A binder to this RCK N-terminal domain-containing protein from Chloroflexota faced a mixed chemical problem. The site was a largely helical surface where proline, aromatic and aliphatic side chains lay among lysines and aspartates. Covering nonpolar groups generally pays, whereas stripping water from a charge is costly unless a partner replaces it.

The target sequence was: MKISIIGISQLTDFVLDNIINHSDEINIYSDSRNFDFENKNLTKKNVSIFTDKNIDDNLKKICETSDVLFFLSDSDPFNVFSYKKCLVYNPSTKSVFQITDRDIYEMYKDKKYPVISLFDLKEDDYLYLIKE

The starting design, a 63-residue minibinder, was: MIELKKKLLKETKTFKEAVENFGKLPPEEFDEFIDIVADVEDDEEFLEKFKEFIEKKIEEEEQ

The predicted pose of the binder on its target:
């Protein structure tokens, strides 16, 4: 199983810790060379981080080659926009996206979208994508 | 919300600004705009659609 995480935030740190033992390959993509992101799992052989790639130019390929996608940046617009684009690129993909604004989160949750947030995070909200 | 939309229309000049600024829309308009641009691949097309969307919403609110 190949898991791709698009974007780095506080939620990325938490999600990585919880999924590390459920995947053969975890790829993390960020437009930033910001190394403030420190996670003990970054040293594991199945985890790769890519900070020099333009996400927009590579998103189609990432979507087409990933089994599960996490859109976890701090930008709500980026997360949902990228999520929607990946549904077009690969309609069968399994994904979740972060929304940090409570009103937008509640709207998407009511509409049954696969949305997650730190203020209402439950393992059932994303681990079901990995556990078959 | 017409004053916010007029400000956004005036301030938004690039694709990156459009991505940031549509996040400031009310949730229903945020969701509506996402559906409009879900299949847009070109940055300049995205920016044009954002401006058109904002202009349309301003016109609707003025009536």

Every structure and binding outcome described here was predicted by computation, and none was measured.

In the starting model, the binder's second helix laid Phe15 against target Phe81 and Phe22 against target Pro77. Its third helix supplied most of the interface through Pro27, Phe30, Asp31, Ile34, Asp35 and Val37, and its fourth added Phe46. Each trial mutated the working design, the best sequence so far, and was compared with it.

The first trial, P27N in the third helix, gave a predicted loss. Pro27 had rested against target Ile104, and with asparagine the binder could not be placed reliably. A polar amide probably suited that nonpolar neighbor less well than the rigid proline ring did.

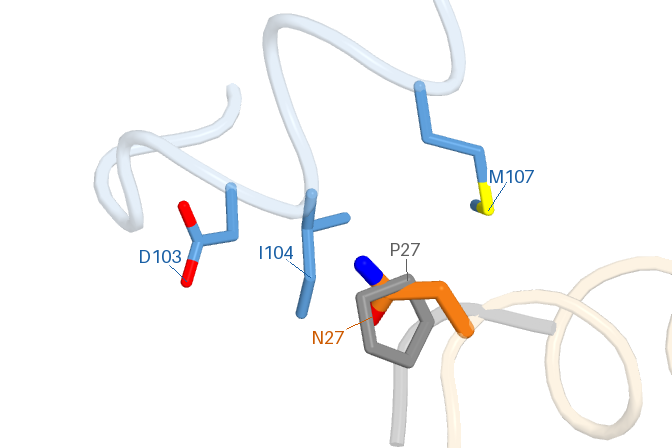
P27N is shown near target Asp103, Ile104 and Met107, with the old side chain gray, the new one orange and target residues blue. Each close-up shows one of several predicted models, with close polar atoms joined by dashes; the text follows the consensus of the predictions, so the two can differ.

F46P, in the fourth helix, was predicted to be harmless. Proline gave up the contact with target Phe81, and binder Phe22 left target Pro77. Meanwhile binder Asp31 gained a salt bridge to target Lys84, and the backbone of binder Ala38 a hydrogen bond to target Lys85, which may have compensated. A tie left the working design unchanged.

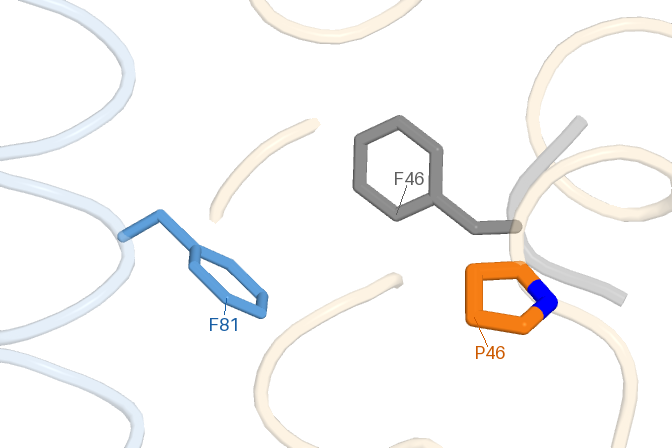
F46P is shown beside target Phe81.

V19F in the second helix, combined with A38N in the loop after the third, scored level with the working design. Valine had only grazed target Pro77 and Phe78, whereas phenylalanine covered both and reached Phe81. Binder Ile34, Val37 and Phe46 all lost Phe81, however, suggesting that the new ring merely displaced its neighbors. Position 38 stayed marginal.

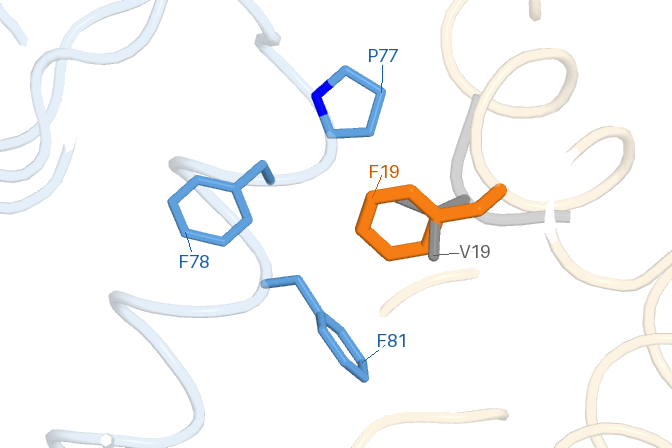
V19F is shown with target Pro77, Phe78 and Phe81.

With D35W in the third helix, the design was predicted to bind worse. Asp35 had formed a salt bridge with target Lys84, and the variant had no dependable bound arrangement. Both the missing charge and the bulk of the indole were plausible causes.

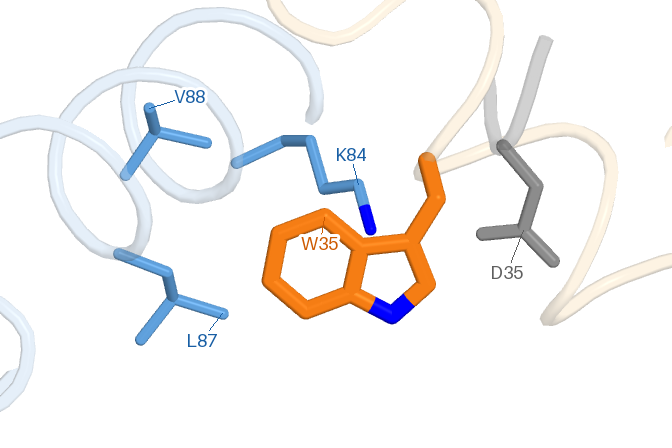
D35W is shown near target Lys84, Leu87 and Val88.

The second-helix mutation F22D was computed to be unfavorable. The phenyl ring had lain on target Pro77, and with aspartate the binder's placement became uncertain. A proline ring offers a carboxylate nothing in exchange for its water, which probably accounted for the result.

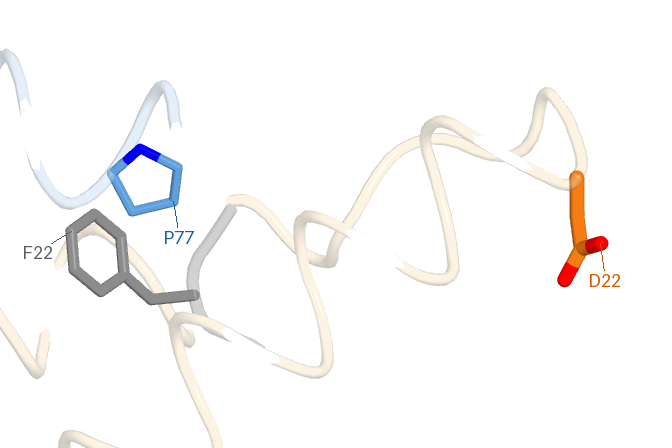
F22D is shown near target Pro77, with the variant overlaid on the earlier design's pose.

F46L made no appreciable predicted difference. Leucine touched target Phe81 as phenylalanine had, so an aromatic ring appeared unnecessary at this position.

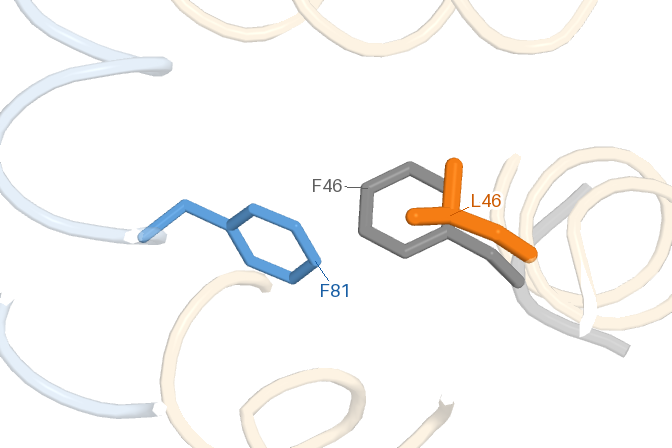
F46L is shown beside target Phe81.

K16R in the second helix and I34L in the third together brought a predicted gain, and both entered the working design. Lys16 had lacked a steady partner, while arginine formed a salt bridge with the target's Asp31. Leu34 kept the contacts of isoleucine with target Val80 and Lys84 but not Phe81, and binder Asp35 lost its bridge to Lys84. Either the new ion pair or leucine's shape and greater helix preference could have helped, since neither mutation was tried alone.

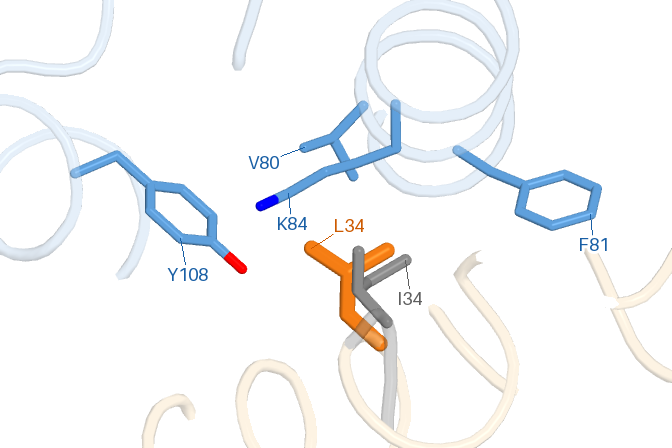
I34L is shown among target Val80, Phe81, Lys84 and Tyr108.

F46D scored below this new working design. Aspartate left target Phe81 and only brushed Lys85. Binder Phe15 and Val19 moved onto Phe81, while binder Phe22, Pro27 and Phe30 lost target Pro77, Asp103 and Ile104, respectively. Because proline had surrendered the Phe81 contact without penalty, the likelier fault was a charge among nonpolar side chains.

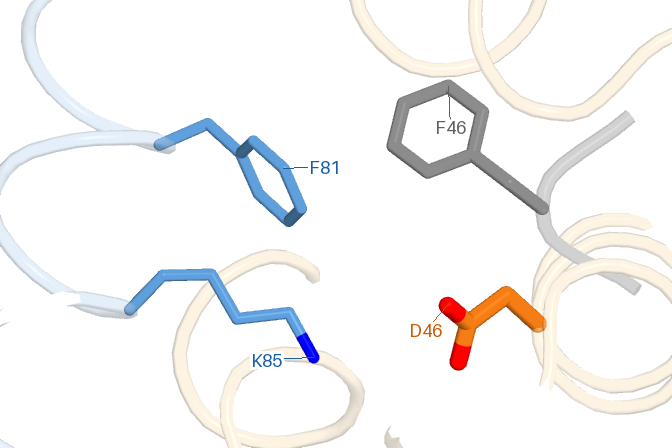
F46D is shown with target Phe81 and Lys85.

Pairing G23K in the second helix with the loop mutation E41N produced a large predicted loss. Gly23 had lain just within reach of target Pro77, and Glu41 of target Tyr89. The variant yielded no trustworthy complex. Lysine may have crowded a close approach between helices, but the two effects could not be separated.

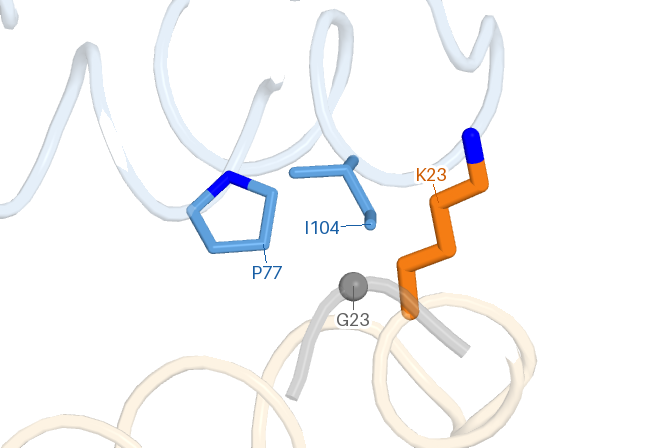
G23K is shown near target Pro77 and Ile104.

Q63K, at the binder's C-terminus, was computed to be neutral. Neither glutamine nor lysine made lasting contact with the target.

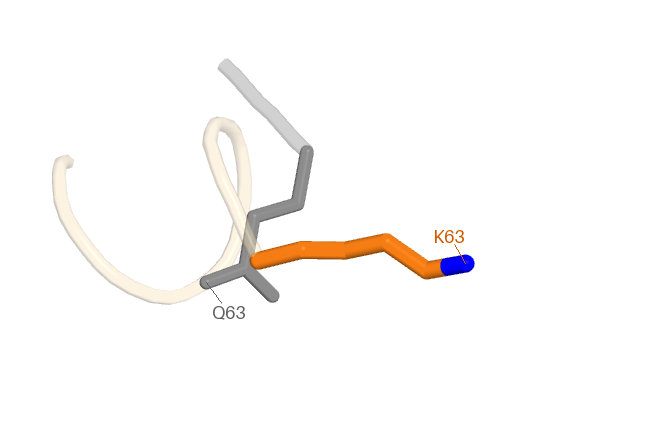
Q63K is shown with no target residue close enough to draw.

P27D was predicted to be very harmful. In the working design, Pro27 sat against target Asp103, Ile104 and Met107, and the variant could not be positioned with confidence. As with asparagine, a polar group had replaced a nonpolar ring, and repulsion from Asp103 may have added to the cost.

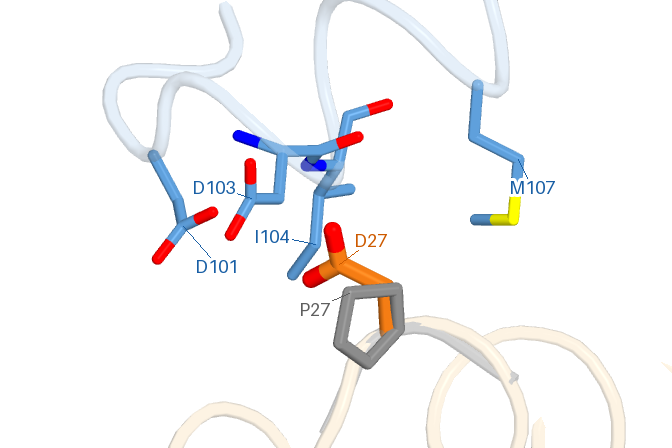
P27D is shown overlaid on the earlier design's pose, near target Asp101, Asp103, Ile104 and Met107.

The V19L variant was predicted to bind better and became the working design. Valine by then lay against target Pro77 and Phe78, and leucine had the same partners, so the contacts alone did not explain the gain. The longer side chain may have fitted more closely or steadied the second helix.

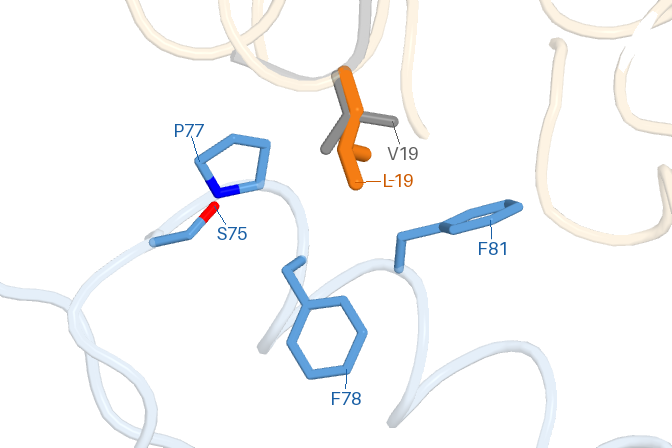
V19L is shown with target Ser75, Pro77, Phe78 and Phe81.

V37I in the third helix, together with F46D, scored far below the working design. Ile37 stayed on target Phe81 and added a backbone hydrogen bond to Lys85, but Asp46 found no steady partner, and binder Phe30 lost target Ile104 and Tyr108. The earlier F46D trial cast suspicion on aspartate, without clearing isoleucine.

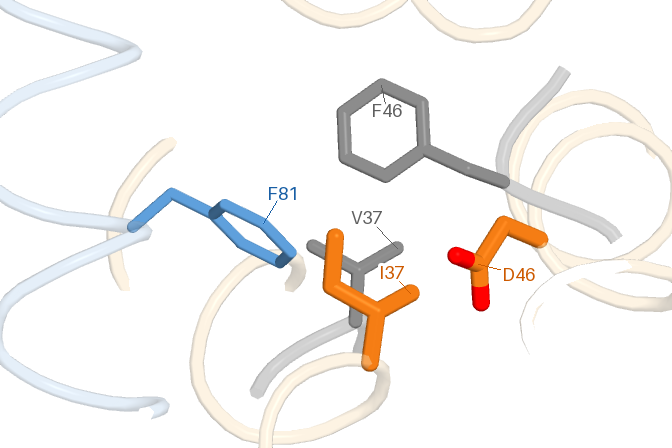
V37I and F46D are shown around target Phe81.

F22V gave a large predicted gain and was carried forward. Valine kept the contact with target Pro77. Binder Leu19 now reached target Phe81, binder Phe30 met target Asp76, and binder Asp31 paired with target Lys84. Binder Asp43 also moved away from the like charge of target Asp56, although binder Arg16 lost its salt bridge. Read alongside F22D, this suggested that a smaller side chain let the helices seat better, provided it remained nonpolar.

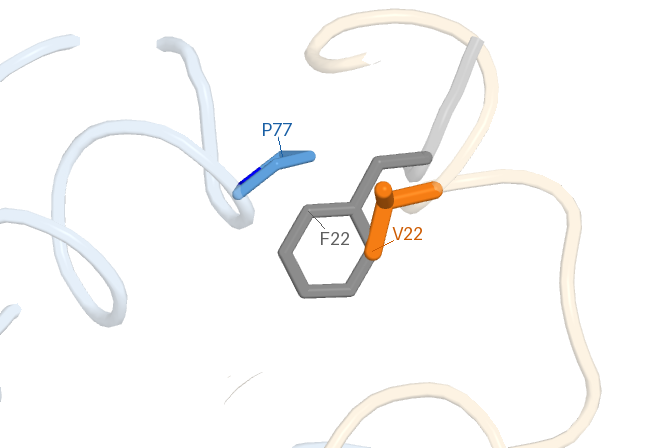
F22V is shown beside target Pro77.

In the second helix, F15I was computed to be unfavorable. Isoleucine did not hold the contact that phenylalanine had made with target Phe81, and binder Val22 came off target Pro77. The reach and flat face of the ring probably helped to position this helix.

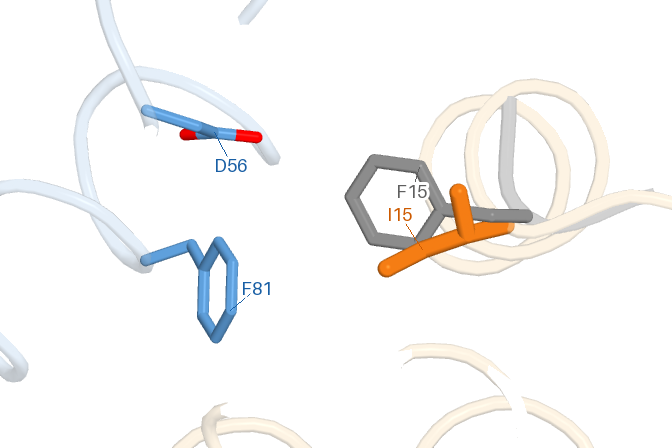
F15I is shown with target Asp56 and Phe81.

L19M scored about the same as the working design, which kept leucine. Methionine likewise covered target Pro77, Phe78 and Phe81, as suited a flexible nonpolar chain of similar size. Binder Phe15 lost Phe81, and binder Arg16 and Asp43 approached like charges at target Arg33 and Asp56, without evident net cost.

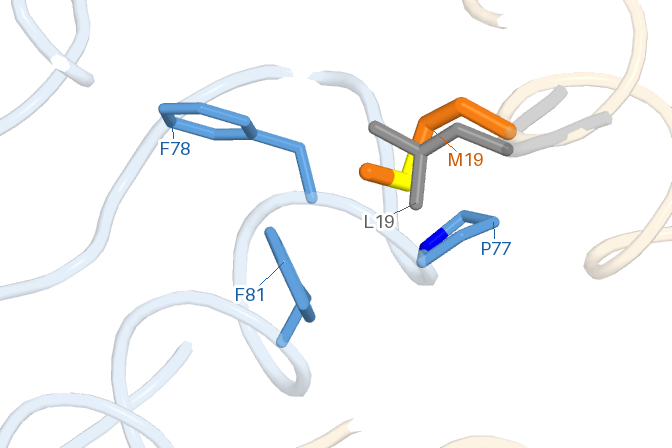
L19M is shown with target Pro77, Phe78 and Phe81.

The loop mutation A38K and the fourth-helix mutation E48K were jointly predicted to be harmless, and were not retained. Lys38 kept alanine's contact with target Lys84 and added Val88, perhaps offsetting the loss of the salt bridge from binder Asp31 to target Lys111. Position 48 had no steady target contact in either form.

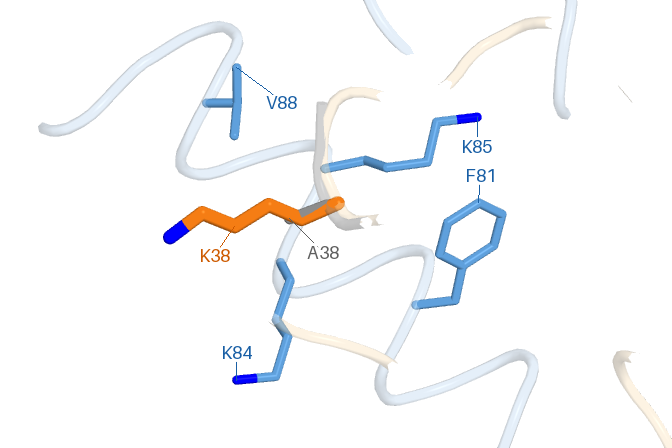
A38K is shown near target Phe81, Lys84, Lys85 and Val88.

The best design overall carried K16R, V19L, F22V and I34L. It was predicted to bind far better than the start, with a confidently modelled interface.

Its sequence was: MIELKKKLLKETKTFREALENVGKLPPEEFDEFLDIVADVEDDEEFLEKFKEFIEKKIEEEEQ

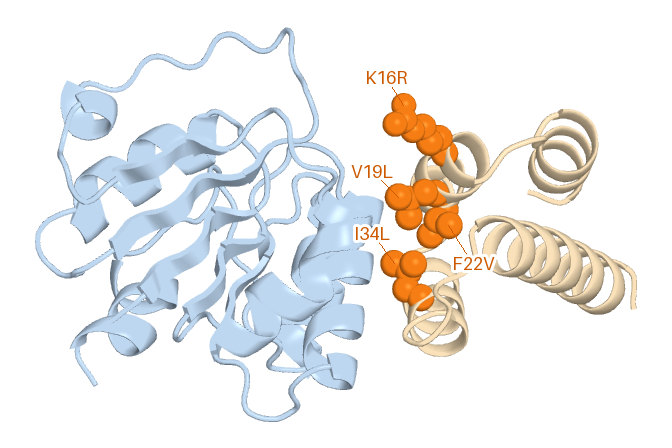
The whole final complex is shown with the target pale blue, the binder pale orange and the side chains that differ from the start as orange spheres.

The predictions favored a nonpolar binder face over target Pro77, Phe78, Val80 and Phe81. This meant phenylalanine at 15, leucine or methionine at 19, compact valine at 22 and an uncharged, nonpolar residue at 46, with Leu34 and Val37 completing the patch. Binder Pro27 and Phe30, the latter never mutated, extended the face to target Ile104. At the rim, the best model paired binder Asp31 with target Lys84, Lys111 and Tyr108, binder Asp35 with Lys84, and binder Glu41 with target Tyr89. The predictions disfavored aspartate at 22 or 46, polar replacements for Pro27, isoleucine at 15, tryptophan at 35, and the combination of Lys23 and Asn41. Overall they rewarded nonpolar side chains sized to fit the center of the site, with carboxylates placed where the target's lysines could meet them.